The target is the FDX-ACB domain of the phenylalanine--tRNA ligase beta subunit from Corynebacterium efficiens: SAFPALHQDIALVVDETVPAEQVRAVVEEGAGELVETVELFDVYRSEQLGEGKKSLAFSLLFRAPDRTLTDEEANVARLAAAELAKERLGAEMR

The starting binder is an antibody Fv, made of heavy-chain (HC) and light-chain (LC) variable domains: VH: EVQLVQSGAEVKKPGESLKISCKGSGYTFTDYFIGWVRQMPGKGLEWMGIINPKRDFSRYSPSFQGQVTISADKSITTAYLQWSSLKASDTAMYYCARYERRLPIKTVDLWGQGTLVTVSS VL: DIVMTQTPLSSPVTLGQPASISCRSSQSLQYTDDTYVLSWLQQRPGQPPRLLIYEASNRASGVPDRFSGSGAGTDFTLKISRVEAEDVGVYYCMQTLWEPSTFGGGTKVEIK

Numbering runs sequentially along each chain, and binder residues carry the prefix HC or LC. Every structure and every effect on binding described here comes from computation, not experiment.

The site centers on a target strand, L40 to Y44, and the following R45, S46 and E47. Acidic D42 lies among hydrophobic and aromatic neighbors, forming salt bridges with HC R59 and HC K106 while HC F33 rests against it. HC R55 pairs with target D9 on another strand, and LC CDR3 gathers around target R45. Each variant is compared with the parent sequence, meaning the best design so far.

With HC F33W and HC L103G, predicted binding of the target remains comparable. The tryptophan lies against target D42 as the phenylalanine does, while glycine gives up the leucine's contacts with target L40, F41 and D42. HC R101 gains a hydrogen bond to the backbone of target F41, and HC K106 loses its bond to the backbone of target V43. Gains and losses may cancel. Neither substitution is kept.

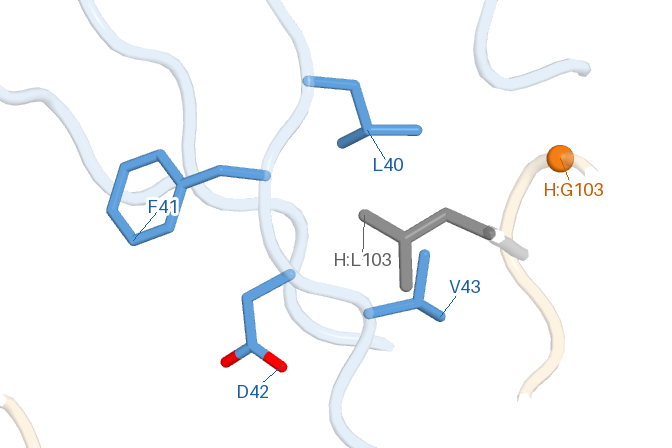
HC L103G beside target L40, F41, D42 and V43, with the old side chain in gray, the new in orange and target residues in blue. Each close-up shows one of several predicted models, with close polar atoms joined by dashes; the text follows the consensus of the predictions, so the two can differ.

For the variant with HC R59P and LC L97Y, the computed result is a large loss of binding relative to the parent sequence. In the parent, HC R59 pairs with target D42 and leans on target Y44, and LC L97 touches target R45. The variant cannot be placed reliably, so its contacts are unknown. Proline removes a charge and constrains the backbone, but this pair alone cannot tell us which substitution is responsible.

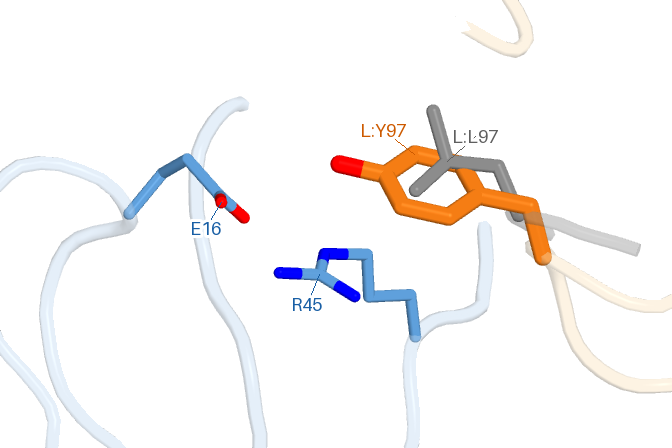
LC L97Y with target E16 and R45.

The thing to know about HC F33W with HC L103D is that the pair is predicted to weaken the interaction greatly. No dependable complex emerges. The same tryptophan is tolerated alongside HC G103, which points to the aspartate. It would bring a negative charge close to target D42 and to hydrophobic L40 and F41, plausibly a greater cost than leaving the space empty.

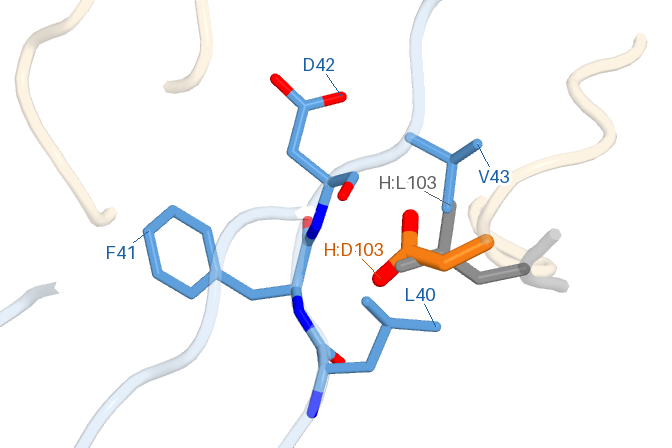
HC L103D overlaid on the parent complex, near target L40, F41, D42 and V43.

Were the binder to take on HC R59I, the expected result would be a large loss of binding. Here a single substitution isolates the position. Although the variant's binding geometry is uncertain, isoleucine clearly cannot form a salt bridge to target D42, and its short, branched side chain may also fit poorly against target Y44.

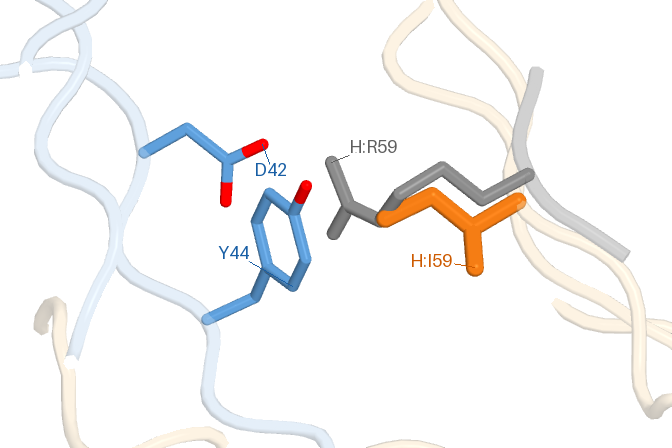
HC R59I overlaid on the parent complex, near target D42 and Y44.

If HC R59S and LC E99L are made, binding is predicted to be far poorer. The model finds no convincing arrangement. Serine lacks the arginine's charge and reach, which could be explanation enough. In the parent sequence, LC E99 lies against target Y44 and shares a backbone-to-backbone hydrogen bond with target R45, but the effect of replacing it cannot be separated out.

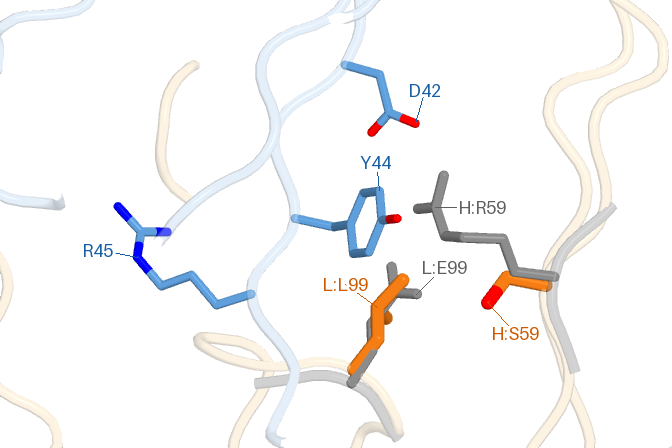
LC E99L and HC R59S overlaid on the parent complex, near target D42, Y44 and R45.

After HC N52M and LC L97Y, modelled binding improves. The asparagine only grazes target F41, whereas the longer, nonpolar methionine settles against it. The tyrosine keeps the leucine's contact with target R45 and adds a hydrogen bond. Elsewhere, HC R55 loses its hydrogen bond to target S59, LC Y31 eases away from target R45, and a close approach of like charges between LC D1 and target E47 disappears. Either substitution could contribute, and both enter the parent sequence.

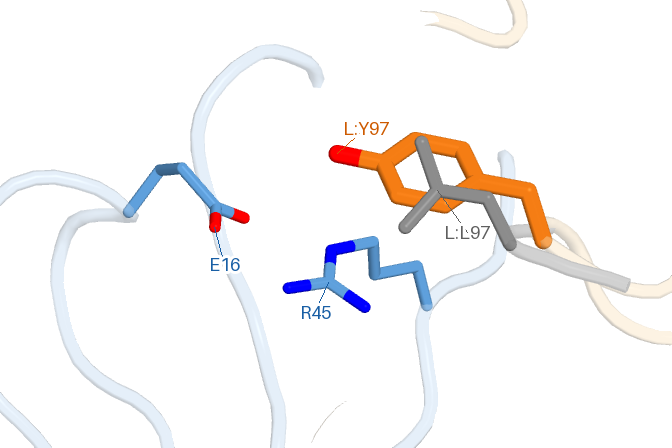
LC L97Y with target E16 and R45.

For the LC Y31R and LC E99I variant, the prediction is a large loss of binding relative to this new parent. LC Y31 only brushes target E16 and R45 beforehand, while LC E99 sits against target Y44 and R45. With no reliable structure for the variant, we can only infer causes: the new arginine might repel target R45, or the branched isoleucine might disturb the backbone hydrogen bond.

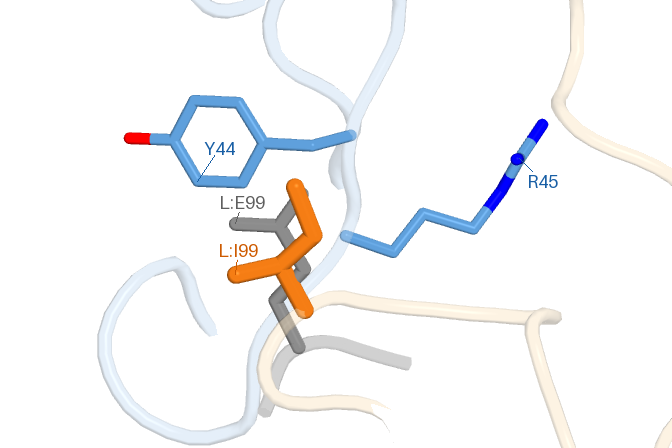
LC E99I overlaid on the parent complex, near target Y44 and R45.

The point about HC L103G with LC E99F is that it sharply weakens the predicted interaction. The complex is too uncertain to yield contacts. Glycine removes the side chain that covers target L40, F41 and D42, yet it is tolerated with HC F33W in the starting design. Suspicion therefore falls on the bulky phenylalanine beside target Y44, though the differing backgrounds prevent a firm assignment.

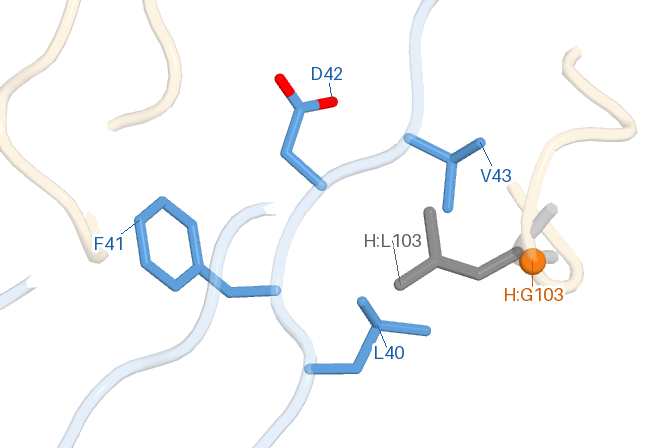
HC L103G overlaid on the parent complex, near target L40, F41, D42 and V43.

Were the binder to adopt HC P104L, the computed result would be an improvement in binding. Proline contacts target V43. Leucine keeps that contact, reaches target A20 on a helix, and makes a backbone hydrogen bond to target R45. Its longer nonpolar side chain and less constrained backbone probably suit this spot, even though HC L103 loses touch with target D42. The substitution is carried forward.

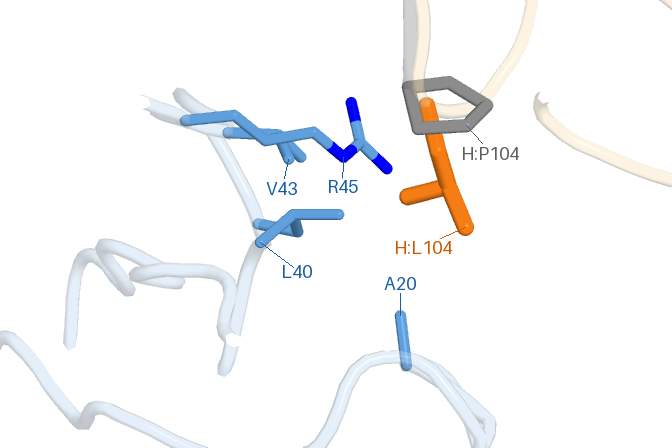
HC P104L with target A20, L40, V43 and R45.

If HC F33L and HC R59Y are made, binding is expected to be poorer. The leucine has no stable contact with the target, and the tyrosine still meets target Y44 but cannot supply the salt bridge. Both positions thus let go of target D42. New contacts from HC F57 and HC R101 to target F41 apparently do not compensate.

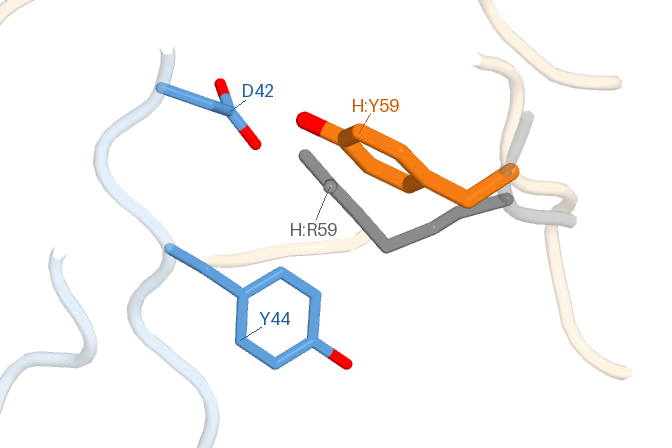
HC R59Y with target D42 and Y44.

With HC F33L and HC R59K, predicted binding deteriorates severely. No trustworthy placement is found, even though lysine preserves the positive charge. On the same HC F33L background, lysine fares worse than tyrosine, so charge alone is insufficient here. Arginine's flat guanidinium group may matter because it can both pair with target D42 and lie against target Y44.

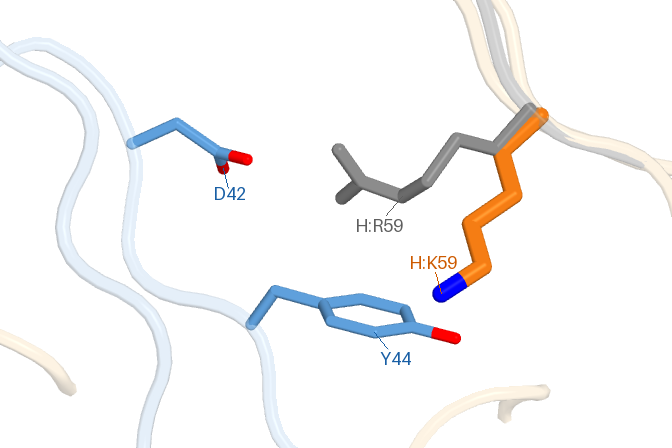
HC R59K overlaid on the parent complex, near target D42 and Y44.

For the variant with HC R55K and LC W98F, the computed result is a large gain in binding over the parent sequence. Lysine retains the salt bridge to target D9 and the contact with target F41. It gives up the arginine's packing and hydrogen bond with target H7, and bonds to target S59 instead. Phenylalanine covers target R45 and S46 as tryptophan does, and HC R101 gains a hydrogen bond to the backbone of target L40. The smaller side chains may fit more comfortably, but these modest contact changes do not fully explain the size of the gain. Both substitutions are kept, with their separate effects unknown.

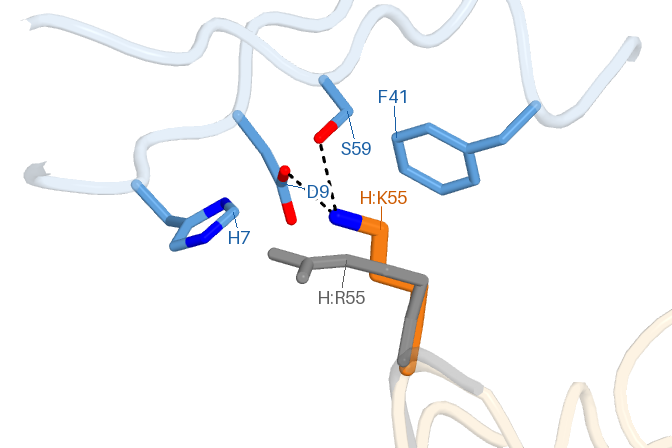
HC R55K with target H7, D9, F41 and S59.

What to know about HC F33M with HC R59D is that it greatly weakens the modelled interaction. Both original residues contact target D42, and the variant has no well-defined binding mode. Aspartate would replace an attraction to that residue with a likely repulsion, while methionine removes the aromatic ring beside it.

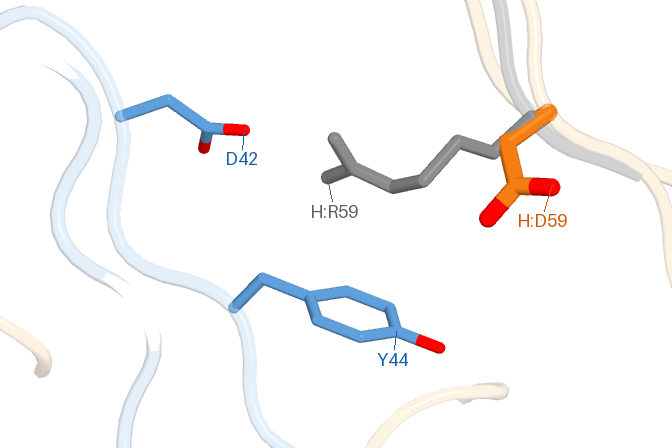
HC R59D overlaid on the parent complex, near target D42 and Y44.

Were the binder to take on HC R59E and LC Y31N, the predicted result would be a steep loss of binding. The new contacts cannot be established. Because LC Y31 only skims target E16 and R45, the likelier cause is the glutamate, which removes the arginine and would face target D42 with a like charge.

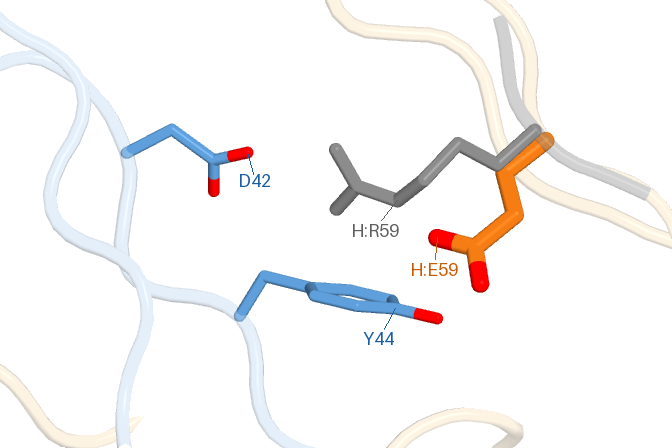
HC R59E overlaid on the parent complex, near target D42 and Y44.

If HC L104Y and LC Q27H are made, binding is expected to be poorer. Tyrosine keeps the leucine's contacts with target A20, V43 and R45 and adds target L40. Histidine trades the glutamine's hydrogen bond to target E47 for one to target E51. HC L103 regains contact with target L40 and F41, while HC R101 loses its bond to the backbone of target L40. The altered hydrogen bonds or the ring's bulk may outweigh the added packing, but the contacts do not settle the matter.

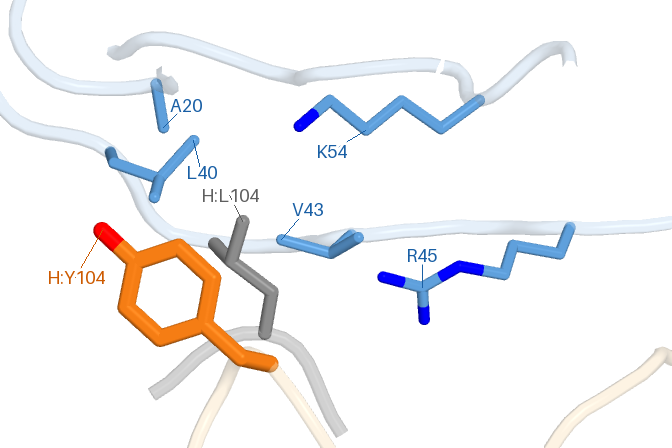
HC L104Y with target A20, L40, V43, R45 and K54.

After HC R101I and HC L104F, computed binding deteriorates. Isoleucine loses the arginine's hydrogen bond to the backbone of target L40 and finds no lasting contact. Phenylalanine touches target L40, F41 and V43, giving up target A20 and the backbone hydrogen bond to target R45. HC K55 gains a hydrogen bond to target H7, which seems too little to offset these losses. The parent sequence stands.

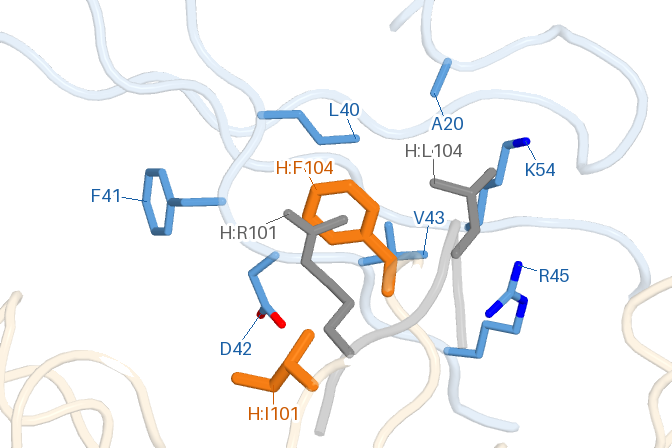
HC L104F and HC R101I with target A20, L40, F41, D42, V43, R45 and K54.

The best design overall carries HC N52M, HC R55K, HC P104L, LC L97Y and LC W98F. Its interface is modelled with confidence, and it is predicted to bind far better than the starting design. Its sequence is: VH: EVQLVQSGAEVKKPGESLKISCKGSGYTFTDYFIGWVRQMPGKGLEWMGIIMPKKDFSRYSPSFQGQVTISADKSITTAYLQWSSLKASDTAMYYCARYERRLLIKTVDLWGQGTLVTVSS VL: DIVMTQTPLSSPVTLGQPASISCRSSQSLQYTDDTYVLSWLQQRPGQPPRLLIYEASNRASGVPDRFSGSGAGTDFTLKISRVEAEDVGVYYCMQTYFEPSTFGGGTKVEIK

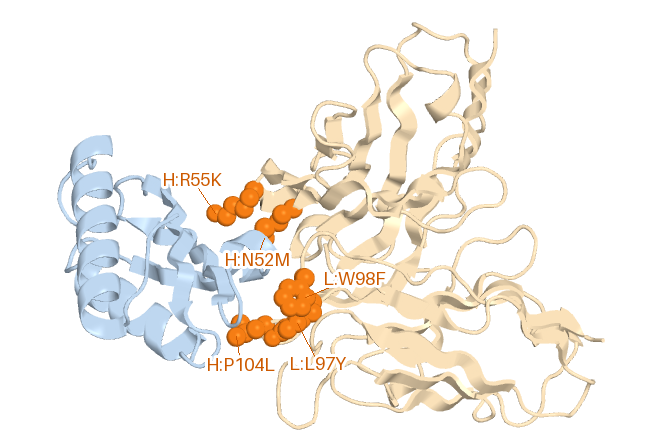
The whole final complex, with the target in pale blue, the binder in pale orange and the side chains that differ from the start as orange spheres.

For this target, the predictions favor particular positive side chains opposite the acidic strand residues. Target D42 is held by HC R59 and HC K106, with aromatic HC F33 alongside. Every variant that replaces HC R59 fares worse, including the one with lysine. Opposite target D9, by contrast, lysine serves well at HC 55, at least together with LC F98.

Around these charges, the predictions favor medium-sized nonpolar side chains, with HC M52 on target F41 and HC L104 against target A20 and V43, while HC R101 hydrogen-bonds to the backbone of target L40. Further along, aromatic LC Y97 and LC F98 cover target R45, LC E99 meets target Y44 and the R45 backbone, and LC D1, LC I2 and LC Q27 contact target E47.

The predictions argue against acidic side chains near target D42, at either HC 59 or HC 103. They also discourage replacing LC E99 with a hydrophobic residue or placing an aromatic ring at HC 104, although those cautions rest only on paired substitutions.